# Designing a nanobody against cell division protein ZapA

The target is cell division protein ZapA from Nitrososphaerota: MVTQSITVNGRNYTIILSEQTTMLVTRLRRLYNASYGDVESFDEISGAISSTINELRKHSINPEPREDDLDGVIQALLKLFEKKDANKS

The starting nanobody, numbered sequentially along its chain, is: QVQLQESGGGLVQPGGSLRLSCAASGSISSIIIMGWYRQTPGNQRELVATIDIGGGTNYADSLKGRFTISRENAENTVYLQMNSLKPEDTAIYYCKYLIRERGAIISTYWGQGTQVTVSS

Every structure and effect on binding described here is a computed estimate, presumably reasonable but not measured.

## Gly103 to Asn

Changing Gly103 to Asn in the binder's CDR3 loop is predicted to diminish binding sharply. The glycine backbone donates or accepts a hydrogen bond with target Glu67, whereas the asparagine design has no reliably modelled binding position. The loop may need glycine's small size or conformational freedom here. The starting design remains the running best.

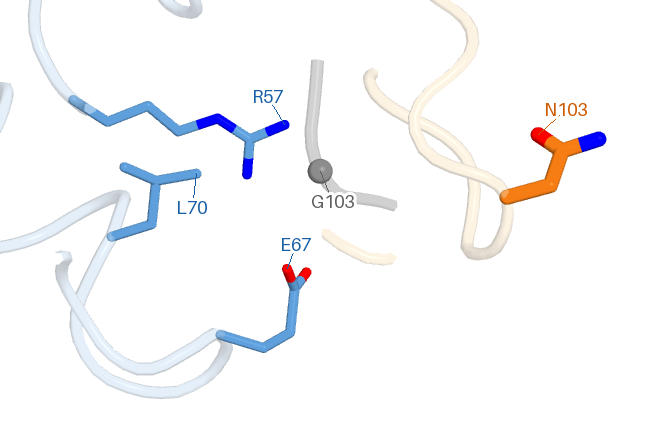
Gly103 to Asn, overlaid on the earlier pose near target Arg57, Glu67 and Leu70, with the old side chain gray, the new one orange and target residues blue. These views use one predicted model apiece and draw its polar contacts as dashes; a bond that most other predictions lack is treated as absent in the text.

## Leu98 to Ile

Changing Leu98 to Ile, also in CDR3, gives a design that ranks lower. Leucine rests against Ser46 on a target helix, but with isoleucine the nanobody's placement becomes uncertain. Branching next to the backbone may fit this spot poorly, and the change is dropped.

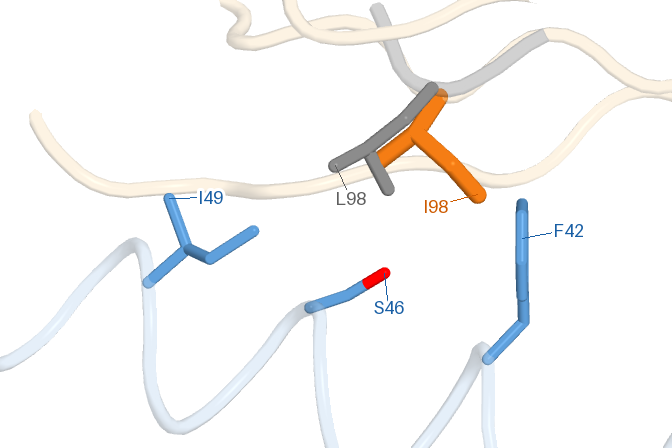
Leu98 to Ile, overlaid on the earlier pose beside target Phe42, Ser46 and Ile49.

## Leu98 to Met

Changing Leu98 to Met is predicted to boost binding. Methionine keeps the contact with target Ser46 and also reaches Phe42 and Ile49, suggesting that a longer, flexible chain suits this largely hydrophobic patch. Nearby, binder Lys96 gains a salt bridge to target Asp43, while framework residues Tyr37 and Leu47 meet target Phe42 and Tyr36, respectively. This design becomes the running best.

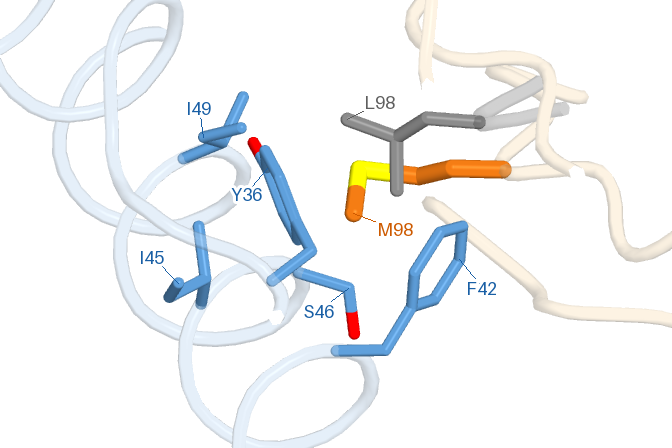
Leu98 to Met, with target Tyr36, Phe42, Ile45, Ser46 and Ile49.

## Arg100 to Gly

Changing Arg100 to Gly in CDR3 is predicted to be very damaging. Arginine forms salt bridges with target Glu67 and Asp71 and lies against Leu70. Glycine offers neither the charge nor the reach, which probably explains why no convincing complex emerges. Arg100 stays.

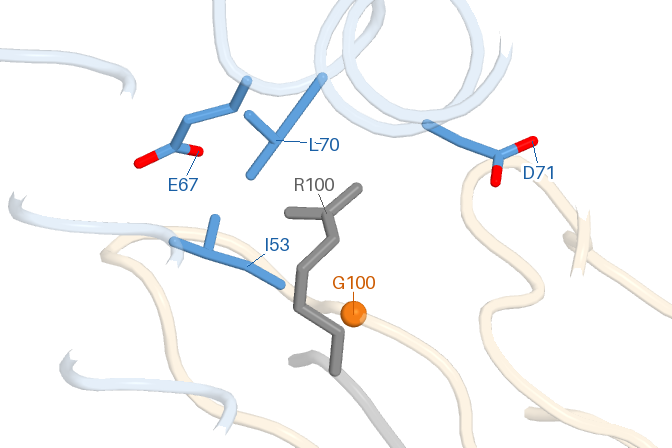
Arg100 to Gly, with target Ile53, Glu67, Leu70 and Asp71.

## Thr50 to Asn

With Thr50 changed to Asn in CDR2, the design ranks lower. Threonine sits against target Tyr36, while asparagine hydrogen-bonds to target Asn33 and the Tyr32 backbone. The nanobody moves and makes some new contacts, but binder Ile33 loses touch with target Tyr36 and Phe42, and binder Tyr37 loses its bond to the Tyr36 backbone. The new bonds apparently do not repay these losses, so Thr50 is kept.

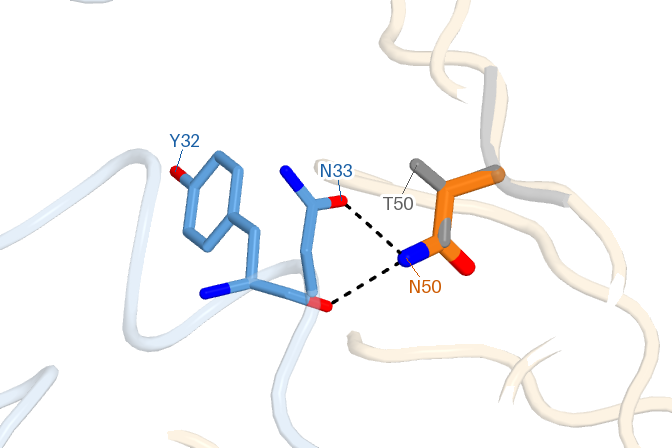
Thr50 to Asn near target Tyr32 and Asn33, with the old binder overlaid on the new pose.

## Asp52 to Asn

Changing Asp52 to Asn in CDR2 is predicted to be advantageous. Aspartate only grazes target Tyr32 and Asn33. Asparagine settles against Tyr32 and hydrogen-bonds to both its backbone and Asn33, plausibly because the neutral amide can donate hydrogen bonds where a carboxylate cannot. Binder Asn58 also gains contact with target Ser35, and Met98 with target Tyr36. The running best now carries Met98 and Asn52.

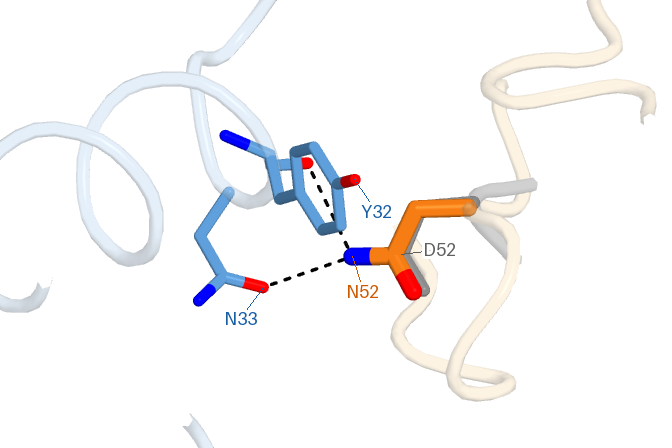
Asp52 to Asn, with target Tyr32 and Asn33.

## Met98 to Leu

Changing Met98 back to Leu in CDR3 makes the design rank far lower. Leucine touches target Phe42 and Ser46 but misses Tyr36 and Ile49. Although a few contacts appear elsewhere, binder Lys96 loses its salt bridge and Asn52 its bond to the target backbone. Methionine's reach seems to help seat its neighbors too, and it is retained.

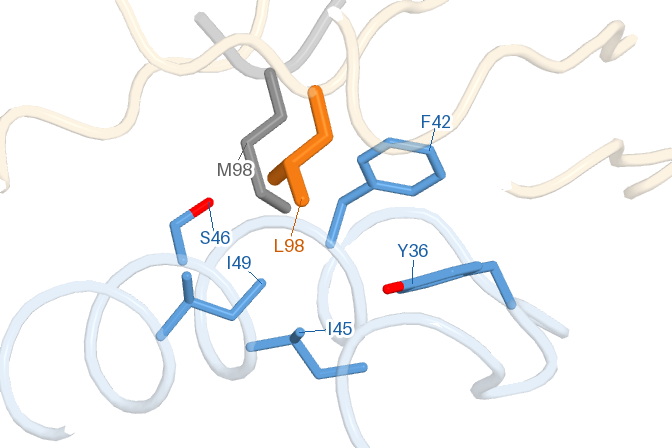
Met98 to Leu, with target Tyr36, Phe42, Ile45, Ser46 and Ile49.

## Asn52 to Leu

Changing Asn52 to Leu in CDR2 is predicted to diminish binding greatly. Leucine is similar in shape and still touches target Tyr32, but it cannot make the amide's hydrogen bonds. Binder Ile32, Thr50 and Ile53 lose contacts as well. Shape alone appears insufficient, and Asn52 stays.

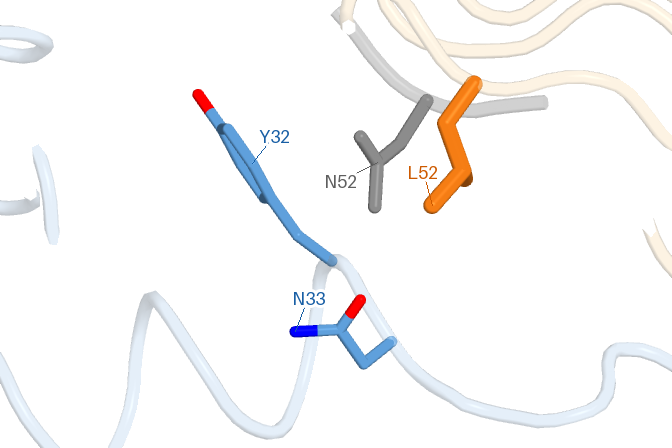
Asn52 to Leu, with target Tyr32 and Asn33.

## Ser30 to Asn

A change from Ser30 to Asn in CDR1 ranks lower. Both residues hydrogen-bond to target Asp71, and asparagine presses against it more closely. However, neighboring binder Ser29 loses its hydrogen bond to target Glu67, so the extra bulk may disturb the loop. The running best keeps serine.

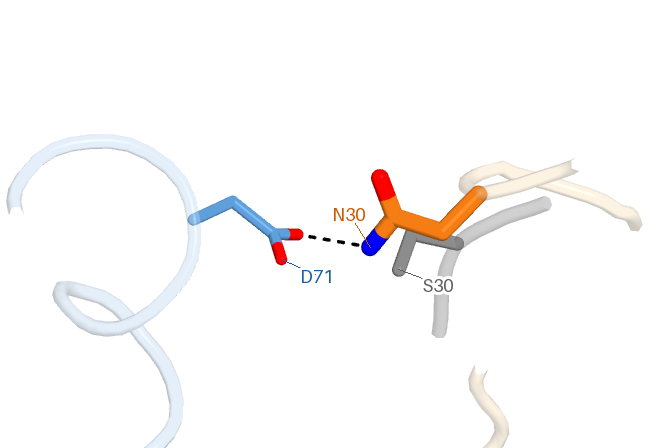
Ser30 to Asn, with target Asp71.

## Asn52 to Ser

Changing Asn52 to Ser in CDR2 is predicted to be highly damaging. Serine makes no lasting contact with the target, and binder Asn58 parts from target Ser35. Though polar, serine is probably too short to reach Tyr32 and Asn33 as asparagine does. The change is discarded.

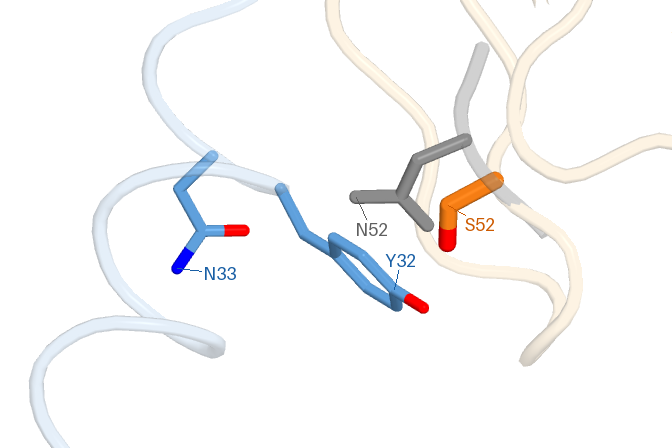
Asn52 to Ser, with target Tyr32 and Asn33.

## Ala104 to Val

Changing Ala104 to Val in CDR3 is predicted to diminish binding. Valine preserves the backbone hydrogen bond to target Ser50 and the contacts with target Ile53 and Asn54, and it also reaches Arg57. These contacts do not explain the decline. Alanine remains in the running best.

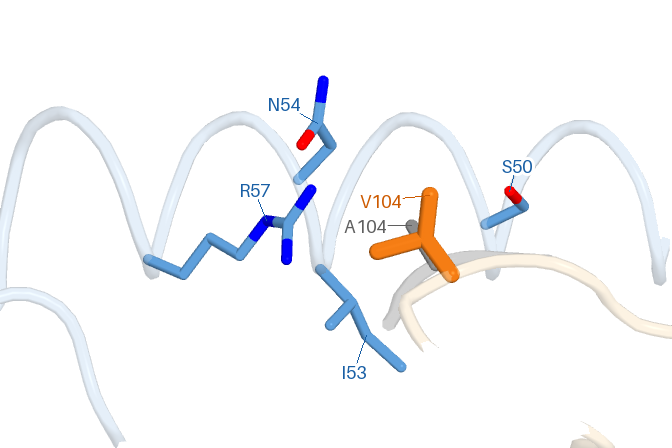
Ala104 to Val, with target Ser50, Ile53, Asn54 and Arg57.

## Gly103 to Leu

When Gly103 is changed to Leu in CDR3, the design ranks far lower. The nanobody docks differently, with the backbone bond to target Glu67 replaced by bonds to Tyr32 and Asp71, and the leucine lying among target Tyr32, Ile74, Gln75 and Leu78. As with asparagine, a side chain here seems incompatible with the original arrangement. Gly103 stays.

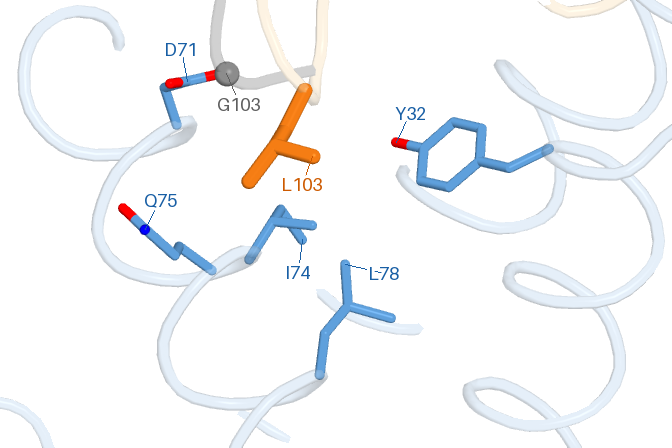
Gly103 to Leu near target Tyr32, Asp71, Ile74, Gln75 and Leu78, with the old binder overlaid on the new pose.

## Gly54 to Leu

Changing Gly54 to Leu in CDR2 is predicted to boost binding. This glycine has no consistent contact with the target, while leucine nestles against target Tyr32 and Leu78. Covering that nonpolar surface presumably outweighs the loss of contact between binder Ala104 and target Ile53. Leu54 joins Met98 and Asn52 in the running best.

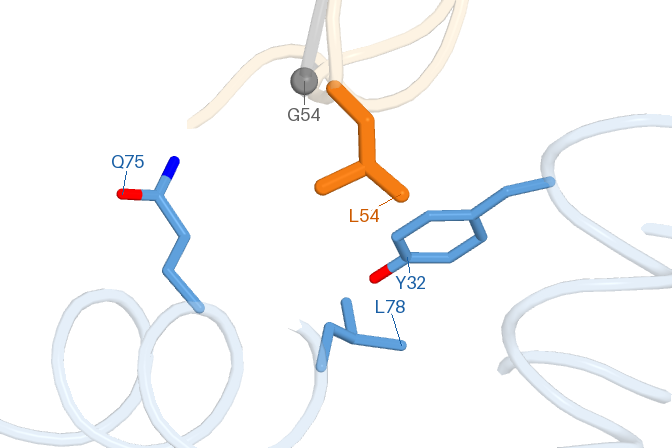
Gly54 to Leu, with target Tyr32, Gln75 and Leu78.

## Asn52 to Gln

The design with Asn52 changed to Gln in CDR2 ranks lower. Glutamine still touches target Tyr32 and hydrogen-bonds to Asn33, but the bond to the Tyr32 backbone is gone, as is binder Leu54's contact with that tyrosine. The extra methylene probably puts the amide out of position. Asparagine is kept.

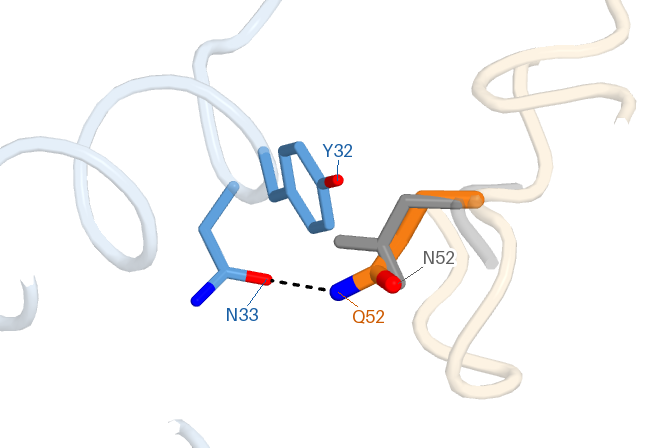
Asn52 to Gln, with target Tyr32 and Asn33.

## Ile106 to Leu

Changing Ile106 to Leu in CDR3 is predicted to be tolerated, with about the same rank. Either residue covers target Ser46, Ile49 and Ser50, although with leucine binder Ile32 no longer meets Ile49. This stretch of helix seems to accept both hydrophobic shapes. The running best is unchanged.

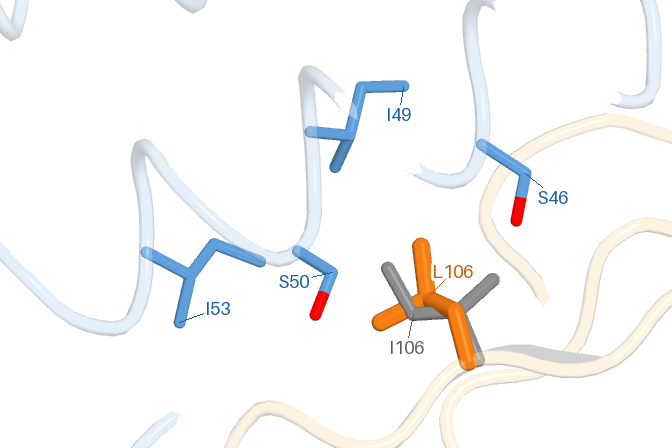
Ile106 to Leu, with target Ser46, Ile49, Ser50 and Ile53.

## Arg102 to Gln

Changing Arg102 to Gln in CDR3 leaves predicted binding essentially unchanged. Arginine leans on target Glu67 without forming a salt bridge, and glutamine only brushes it. This contact apparently contributes little, and the running best keeps Arg102.

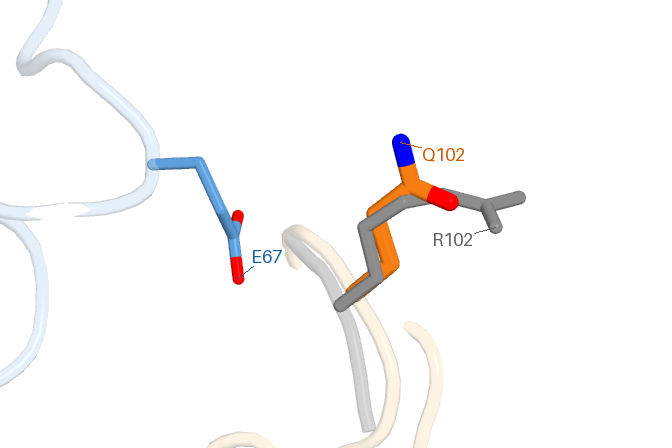
Arg102 to Gln, with target Glu67.

## What ZapA wants from a binder

The best design combines Asp52 to Asn, Gly54 to Leu and Leu98 to Met. It ranks far higher than the start, and its interface is predicted with confidence.

Its sequence is: QVQLQESGGGLVQPGGSLRLSCAASGSISSIIIMGWYRQTPGNQRELVATINILGGTNYADSLKGRFTISRENAENTVYLQMNSLKPEDTAIYYCKYMIRERGAIISTYWGQGTQVTVSS

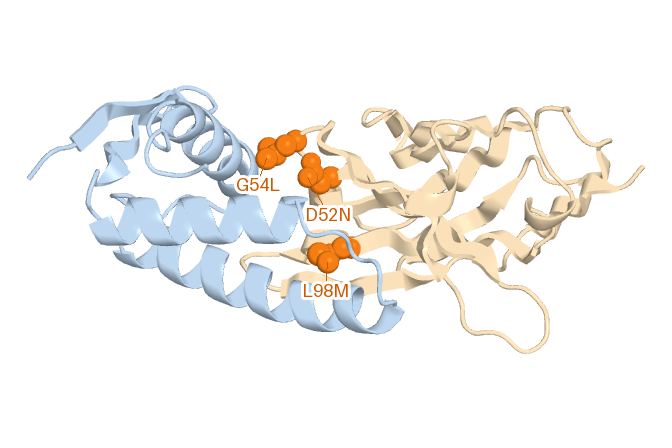
The final complex, with the target pale blue, the binder pale orange and the side chains at positions 52, 54 and 98 as orange spheres.

The predictions favor a long, flexible hydrophobic residue at binder position 98, where methionine spans target Tyr36, Phe42, Ser46 and Ile49. Isoleucine or leucine at 106 covers the adjoining helix surface. Binder Ile33, Tyr37, Lys96, Thr108 and Trp110 also line this region in the model, though their contributions are untested.

Around target Tyr32, the predictions favor asparagine at binder position 52, whose amide reaches both the target backbone and Asn33, and leucine at 54 to cover Tyr32 and Leu78. At the acidic patch of target Glu67 and Asp71, they favor keeping binder Arg100, while the charge at 102 appears dispensable.

The changes to avoid are branched residues at 98, removal of the Arg100 side chain, and a shorter, longer, acidic or nonpolar substitute for Asn52. Gly103 is best left alone, and Ser30, Thr50 and Ala104 each rank above the larger residue tried in their place. Added contacts appear to help only when the surrounding interface stays largely intact, and even then a gain is not assured.